The target is Chromosome 2 open reading frame 76.

Target sequence: MAGERLSYPEDLDVPAVVTVRLIRSFEQRNFKPVVFQQVSLNQTVQDFMRCVRDDIAAREGLPPPFRKYGYDTMKIIHQAHGSKTNELVMSLDDDEKLILQDDQTLRAAGVANETEVGFFRKEDYVFYKANPKSKW

Starting nanobody, numbered sequentially along the chain: EVQLLESGGGEVQPGGSLRLSCAASGFTVSDNYMSWYRQAPGKQREWVSVIYRSGFTFYAESVKGRFTISRDNAKNTLYLQMSSLRAEDTAVYYCAKAKSNSPTPEYYWGQGTLVTVKP

Predicted structure:
């Protein structure tokens, strides 16, 4: 019986599991995670965002306000697995490294198996960063 | 009860085409991620393609441009159209349905259908 081998870094045919945290409000911590299975890391960020929007539009168990919000930006939430803490909020740091660019492949953008990304409106994020003392 | 029944395999010359079918029962194909995997002799089962509930499709690089996954919602059937077949495509092909939305996916599998590409 062939044993399980570690995935080669160059094994482009192994699909990933990616958790997408849909964020409607940073201030209110109004978010819902949705798991996507069999994600090709060779697709572009733009294609993945379209795929997510189309999937969640009809997803059972997802409250209607989450289904058709204007999500347009993704940012990696969990890049390293060094900590057990449930730091549930997305870091406001490292946007240049962690915000996914539309024309990158998910792999080139740093997405790997079991990565979690936030999906949100850029306007909401920019506003929140400028006004971090907003009341909950 | 979830059941998956693959068919359409057979022998074909290099460069030829085949269409595989997966008749599903116990669930609705269009409400689920549906996928094809294959297993060549002496190798591990490998992912081939997926169709999402939304209709988006993705392919392993080794088959991209040659294989097309599709579904017929009225017949509750998943398809894999294979063209430009090569010897390395010889394998038992399986359709698969995820059991849950879990981050650690487990699958229902069919019995498989054999595709042989003759030299």
């Amino acid at each position: 019986m062939a044993g399980e081998r570690l995935s080669y870094p160059e094994d482009l045919d192994v699909p990933a599991v990616v958790t997408v945290r849909l964020i409607r409000s940073f201030e209110q911590r109004n978010f819902k995670p949705v798991v996507f299975q069999q994600v090709s890391l060779n697709q572009t960020v733009q294609d993945f965002m379209r795929c997510v929007r189309d999937d969640i539009a009809a997803r059972e168990g997802l409250p209607p306000p989450f289904r058709k919000y204007g999500y347009d930006t993704m940012k990696i939430i969990h890049q390293a697995h060094g900590s057990k803490t449930n730091e549930l909020v997305m870091s406001l740091d490292d946007d240049e490294k962690l915000i996914l660019q539309d024309d990158q492949t998910l792999r080139a953008a740093g997405v790997a198996n079991e990565t979690e990304v936030g999906f949100f409106r850029k306007e909401d994020y920019v506003f929140y960063k400028a006004n971090p003392k907003s009341k909950w | 009860e979830v059941q998956l029944l693959e068919s359409g395999g057979g022998e074909v010359q290099p460069g030829g085409s085949l269409r595989l079918s997966c008749a599903a029962s116990g669930f609705t194909v269009s409400d689920n991620y549906m996928s094809w995997y294959r297993q060549a002799p002496g190798k591990q089962r490998e992912w081939v393609s997926v169709i999402y509930r939304s209709g988006f499709t993705f392919y392993a690089e080794s088959v991209k441009g040659r294989f097309t996954i599709s579904r017929d919602n009225a017949k509750n059937t998943l398809y894999l159209q294979m063209s430009s077949l090569r010897a390395e495509d010889t394998a038992v092909y399986y359709c698969a349905k995820a059991k849950s939305n879990s981050p650690t996916p487990e699958y229902y599998w069919g019995q498989g259908t054999l595709v042989t590409v003759k030299p």

All structures and binding outcomes here come from computation, not measurement.

## Variant 1: F56H

With F56H in CDR2, the nanobody is predicted to bind more tightly. The phenylalanine lies against R50, C51 and D54 on a target helix. Histidine gives up R50 but stays against C51 and D54, and adds a hydrogen bond to D54. A ring that can donate a hydrogen bond probably suits this acidic neighbour better than a nonpolar one. Elsewhere, binder Y33 gains contact with target F36, while binder R53 loses its hydrogen bond to the backbone of target D55. This variant becomes the parent.

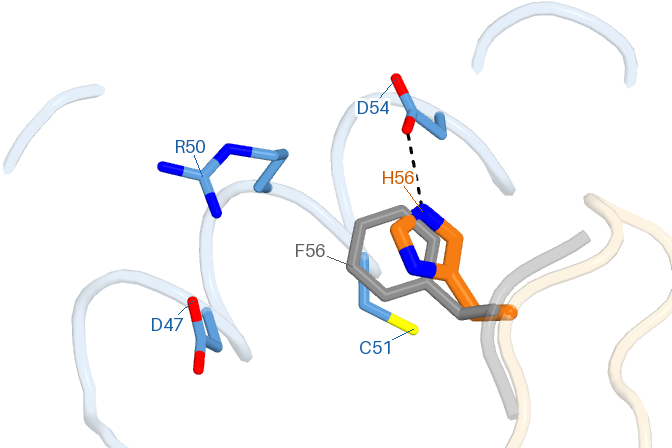
F56H, with the old side chain in gray, the new one in orange, and target D47, R50, C51 and D54 in blue. Throughout, dashed lines are the polar contacts of just the one model drawn; only those that persist from model to model count as bonds in the text.

## Variant 2: N101W

N101W, in CDR3, is expected to be a much weaker binder than the parent. The asparagine only grazes target V35, Q37 and R59, and tryptophan does no more despite its size. Meanwhile, binder E61 in the framework loses its hydrogen bond and packing with target N42. The rigid indole may be unable to settle against this surface without shifting the nanobody.

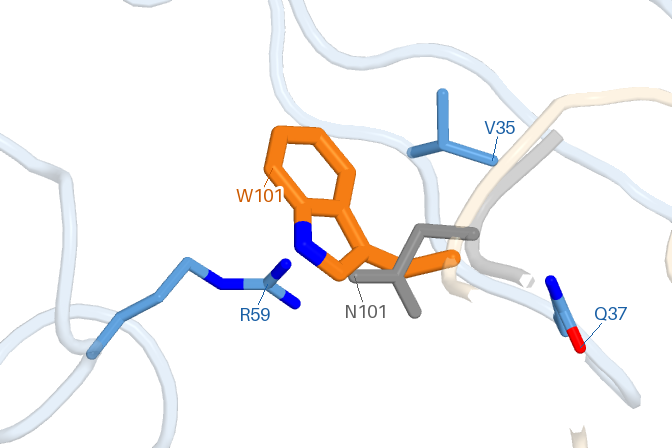
N101W beside target V35, Q37 and R59.

## Variant 3: F58R

The modelled interface deteriorates sharply with F58R. In the parent, this CDR2 phenylalanine rests on target S40, Q43 and C51. With arginine, the nanobody cannot be placed reliably, so the new contacts are unknown. These target residues are uncharged, and arginine probably sacrifices the ring's packing while finding no countercharge among them.

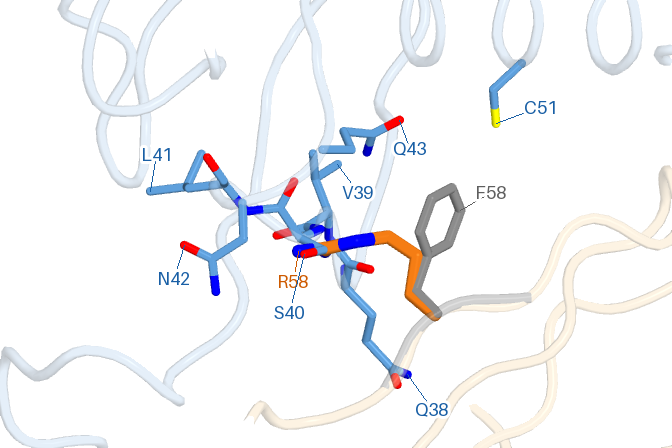
F58R laid onto the parent's pose, with target residues including S40, Q43 and C51.

## Variant 4: Y107D

Y107D makes the nanobody far less likely to bind, by the model. This CDR3 tyrosine hydrogen bonds to target Q38 in the starting design, but in the parent it only brushes target Q37 and Q38. The aspartate variant has no dependable binding pose. Such light contact does not explain so large a loss, though the ring may help support the CDR3 loop.

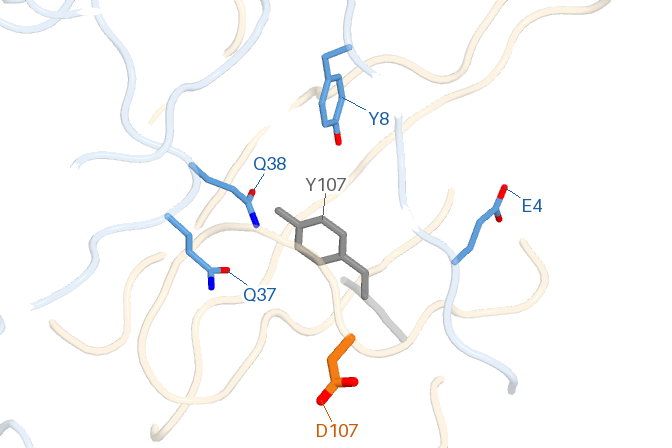
Y107D superimposed on the parent's pose, near target E4, Y8, Q37 and Q38.

## Variant 5: S54M

S54M, in CDR2, is predicted to bind more weakly. Serine sits against target D54, whereas methionine reaches A58, a turn further along the helix. Binder T104 gains contact with target R5, but binder E61 loses its hydrogen bond and packing with target N42. The new contacts apparently do not make up for those given up, and the parent keeps its serine.

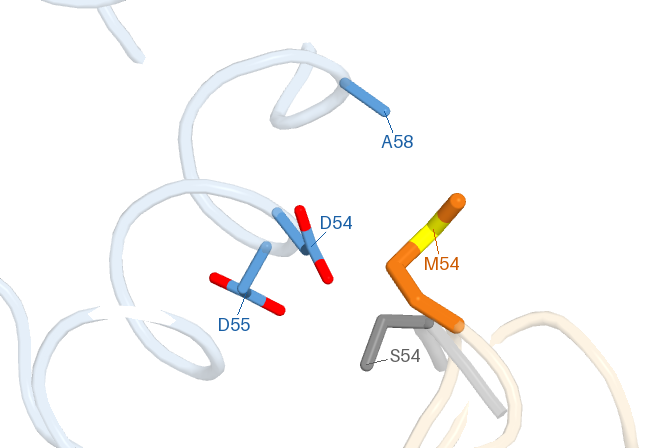
S54M alongside target D54, D55 and A58.

## Variant 6: Y107H

With Y107H, the nanobody is expected to be a far weaker binder. The parent's tyrosine skims target Q37 and Q38, and the histidine variant yields no trustworthy arrangement of the complex. Histidine retains an aromatic ring yet shares the outcome of aspartate. This suggests that tyrosine's larger surface or its hydroxyl matters, although the contacts cannot say which.

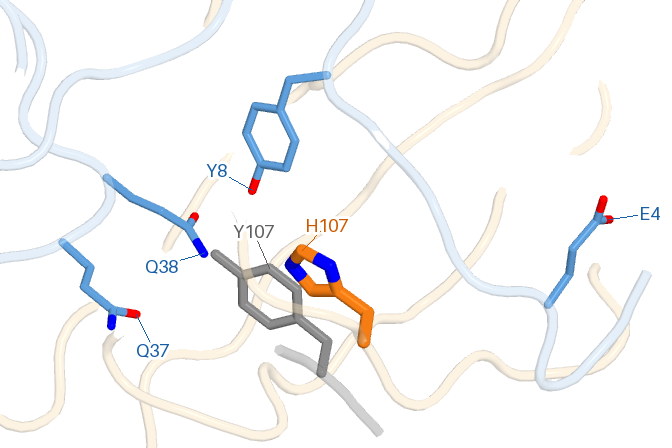
Y107H with target E4, Y8, Q37 and Q38.

## Variant 7: K99S

The modelled interface deteriorates with K99S in CDR3. Lysine has no persistent contact with the target, while the serine variant forms a backbone hydrogen bond from this position to target Q37. However, neighbouring binder S100 loses its own backbone bond to Q37, so the interaction in effect just moves along the loop. Binder Y33 also stops packing against target F36, as does binder E61 against target N42. A new hydrogen bond has to be weighed against whatever disappears with it.

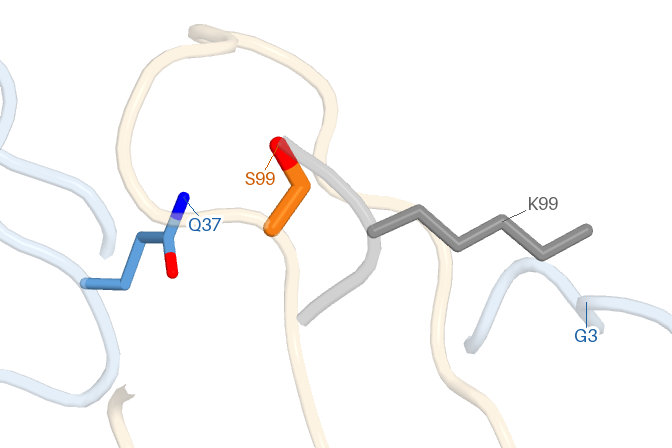
K99S near target G3 and Q37.

## Variant 8: K99M

K99M is predicted to bind much more weakly than the parent. Where lysine has no lasting target partner, methionine makes only glancing contact with target G3. Binder Y52 loses its hydrogen bond to the backbone of target Q37, and binder E61 no longer bonds to or rests against target N42. Methionine is close to lysine in length but uncharged, so the positive charge may be what is missed.

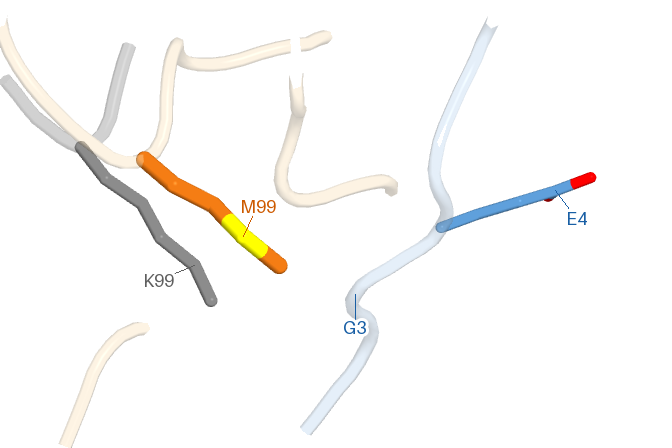
K99M next to target G3 and E4.

## Variant 9: K99Y

K99Y leaves the nanobody much less likely to bind, by the model. Replacing the unengaged lysine with tyrosine adds only faint contact with target A2 and G3, and binder E61 again loses its hold on target N42. Small polar, aliphatic and aromatic replacements all fall short here. Lysine may contribute through loop shape or longer-range electrostatics, neither of which direct contacts would reveal.

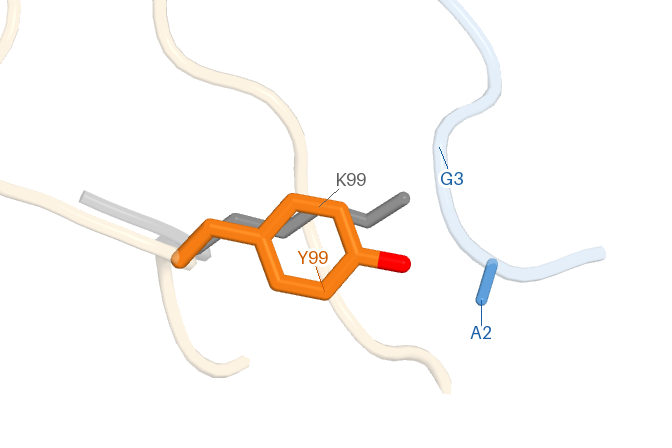
K99Y beside target A2 and G3.

## Variant 10: V50S

V50S, in CDR2, causes a large deterioration in the modelled interface. Valine presses against target Q38, which also takes hydrogen bonds from binder S35 and W47. With serine, no convincing pose emerges. The smaller, polar side chain probably removes the nonpolar support that helps hold the glutamine among its partners.

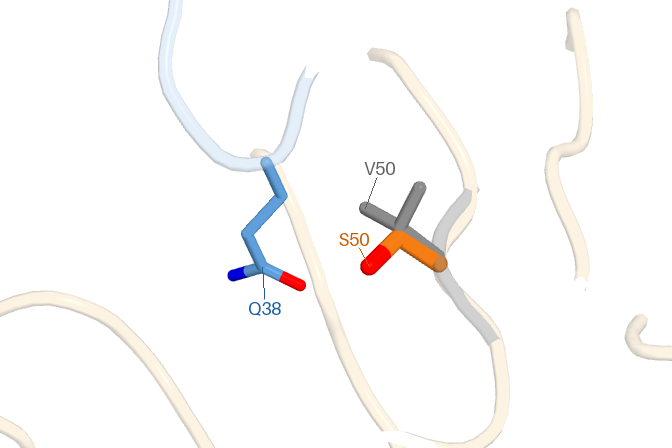
V50S placed on the parent's pose, with target Q38.

## Variant 11: Y52D

Y52D is expected to make a much weaker binder. This CDR2 tyrosine hydrogen bonds to the backbone of target Q37 and Q38 and leans on target C51, linking the loop and helix parts of the site. The position of the aspartate variant on the target is uncertain. Aspartate is probably too short to span that gap, and its charged carboxylate can replace neither the ring nor a hydroxyl donor.

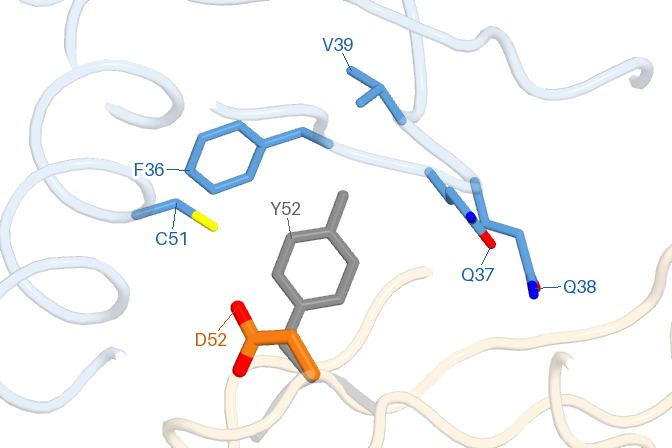
Y52D overlaid on the parent's pose, among target F36, Q37, Q38, V39 and C51.

## Variant 12: S35Y

With S35Y in CDR1, binding becomes far less likely, by the model. The parent's serine hydrogen bonds to target Q38, while the tyrosine variant finds no well-defined pose. Tyrosine also carries a hydroxyl, but holds it much further from the backbone. Its ring probably crowds the space that the glutamine occupies.

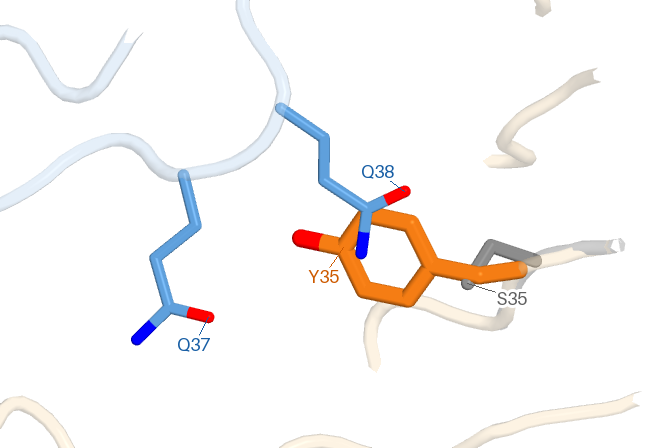
S35Y laid onto the parent's pose, by target Q37 and Q38.

## Variant 13: Y108G

Y108G is predicted to bind far more weakly. This CDR3 tyrosine makes no consistent contact with the target, yet the glycine variant cannot be positioned with confidence. Interface contacts do not account for the result. Glycine removes the side chain and frees the backbone, which could loosen a loop that needs to hold its shape.

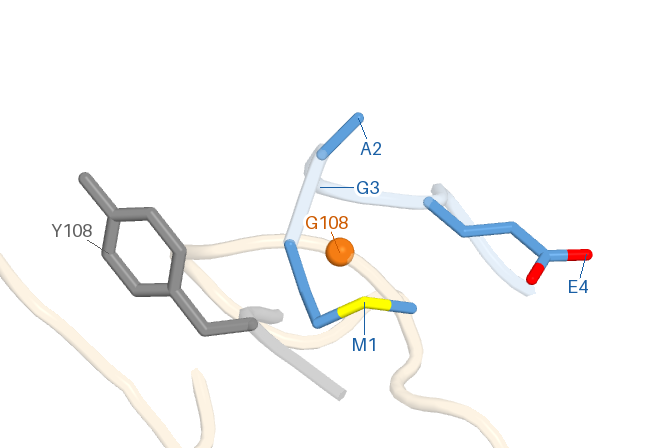
Y108G superimposed on the parent's pose, with target M1, A2, G3 and E4.

## Variant 14: H56R

The modelled interface deteriorates greatly with H56R. Histidine lies against target C51 and D54 and hydrogen bonds to D54, whereas arginine leaves the complex without a reliable pose. Arginine could in principle pair with that aspartate, but it is long and flexible, and its charge may be repelled by nearby target R50. A compact ring seems to fit better, and H56 stays in the parent.

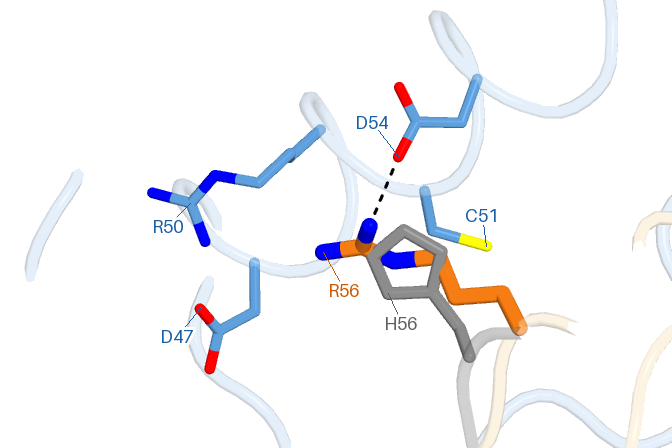
H56R with target D47, R50, C51 and D54.

## Variant 15: N101M

N101M is expected to be a stronger binder than the parent. Asparagine only skirts target V35, Q37 and R59, but methionine settles against target F36 and Q37. Its flexible, nonpolar chain probably adapts to a surface that suits neither the short, polar asparagine nor the bulky tryptophan.

Other contacts rearrange too. Binder Y33 leaves target F36 and Q37 and hydrogen bonds to target D55, and binder R53 regains its bond to the D55 backbone. Binder H56 loses its packing against target D54 but keeps the hydrogen bond. The parent is now F56H+N101M.

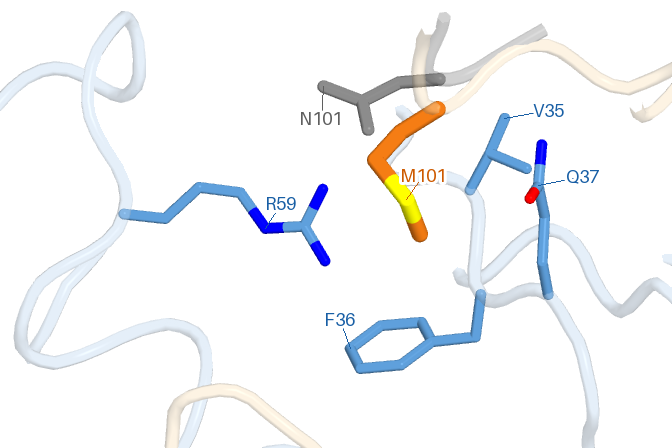
N101M among target V35, F36, Q37 and R59.

## Variant 16: E106L

Adding E106L in CDR3 gives a nanobody predicted to bind much more weakly. Neither glutamate nor leucine holds a stable contact with the target, and the losses appear elsewhere. Binder R53 loses its hydrogen bond to the target D55 backbone, binder E61 its bond to target N42, and binder M101 its packing against target F36. The effect is presumably indirect, perhaps through a change in CDR3 shape, and the mutation is not kept.

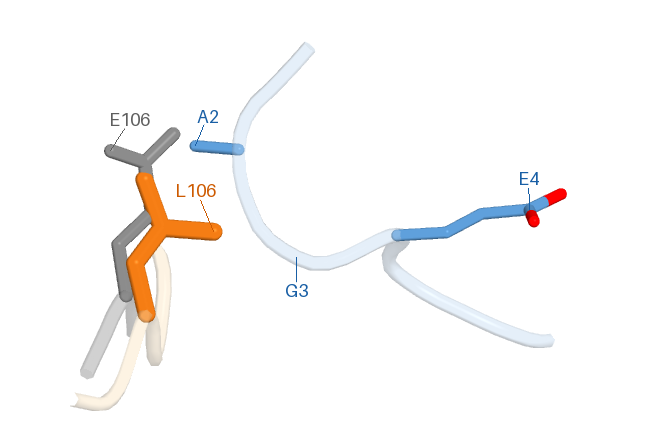
E106L near target A2, G3 and E4.

## Final design

The best design is F56H+N101M. It is predicted to bind much more tightly than the starting nanobody, although confidence in its modelled interface is only moderate.

Final sequence: EVQLLESGGGEVQPGGSLRLSCAASGFTVSDNYMSWYRQAPGKQREWVSVIYRSGHTFYAESVKGRFTISRDNAKNTLYLQMSSLRAEDTAVYYCAKAKSMSPTPEYYWGQGTLVTVKP

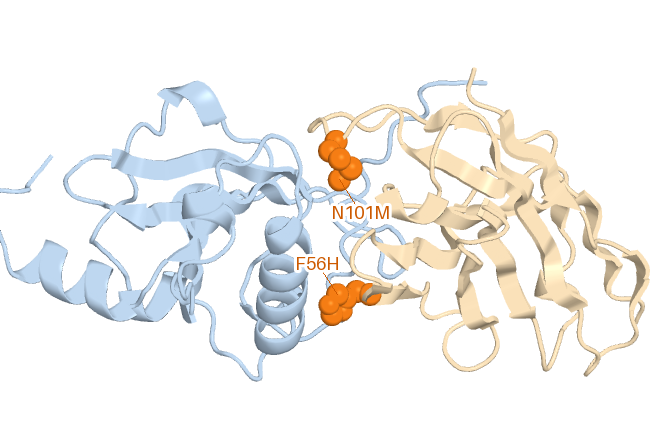
The whole final complex, with the target in pale blue, the binder in pale orange and the side chains of F56H+N101M as orange spheres.

## What the target wants from a binder

The predictions favor a binder that grips the target loop at Q37 and Q38 together with the helix carrying C51, D54 and D55. Target Q38 is held by a small hydrogen-bonding residue at binder S35, a nonpolar one at V50 and the indole of W47. Binder Y52 supplies a ring and hydroxyl that bridge loop and helix. In CDR3, the backbone of S100 and S102 bonds to target Q37, while a flexible, nonpolar side chain at 101 covers target F36 and Q37.

Along the helix, the favored binder has a compact hydrogen-bonding ring at 56 and a small residue at 54, both facing target D54, and an uncharged aromatic at 58 against target C51. Binder Y33 hydrogen bonds to target D55, and binder R53 forms a salt bridge with it. The framework contributes as well: contact between binder E61 and target N42 is lost in several variants with weaker predicted binding, though no mutation tests it directly.

The predictions argue against arginine at binder positions 56 and 58, aspartate at 52, serine at 50, extra bulk at 35 or 54, and tryptophan at 101. They also favor keeping binder K99, E106, Y107 and Y108. These CDR3 residues touch the target little or not at all in the final design, yet every replacement tried worsens the modelled interface.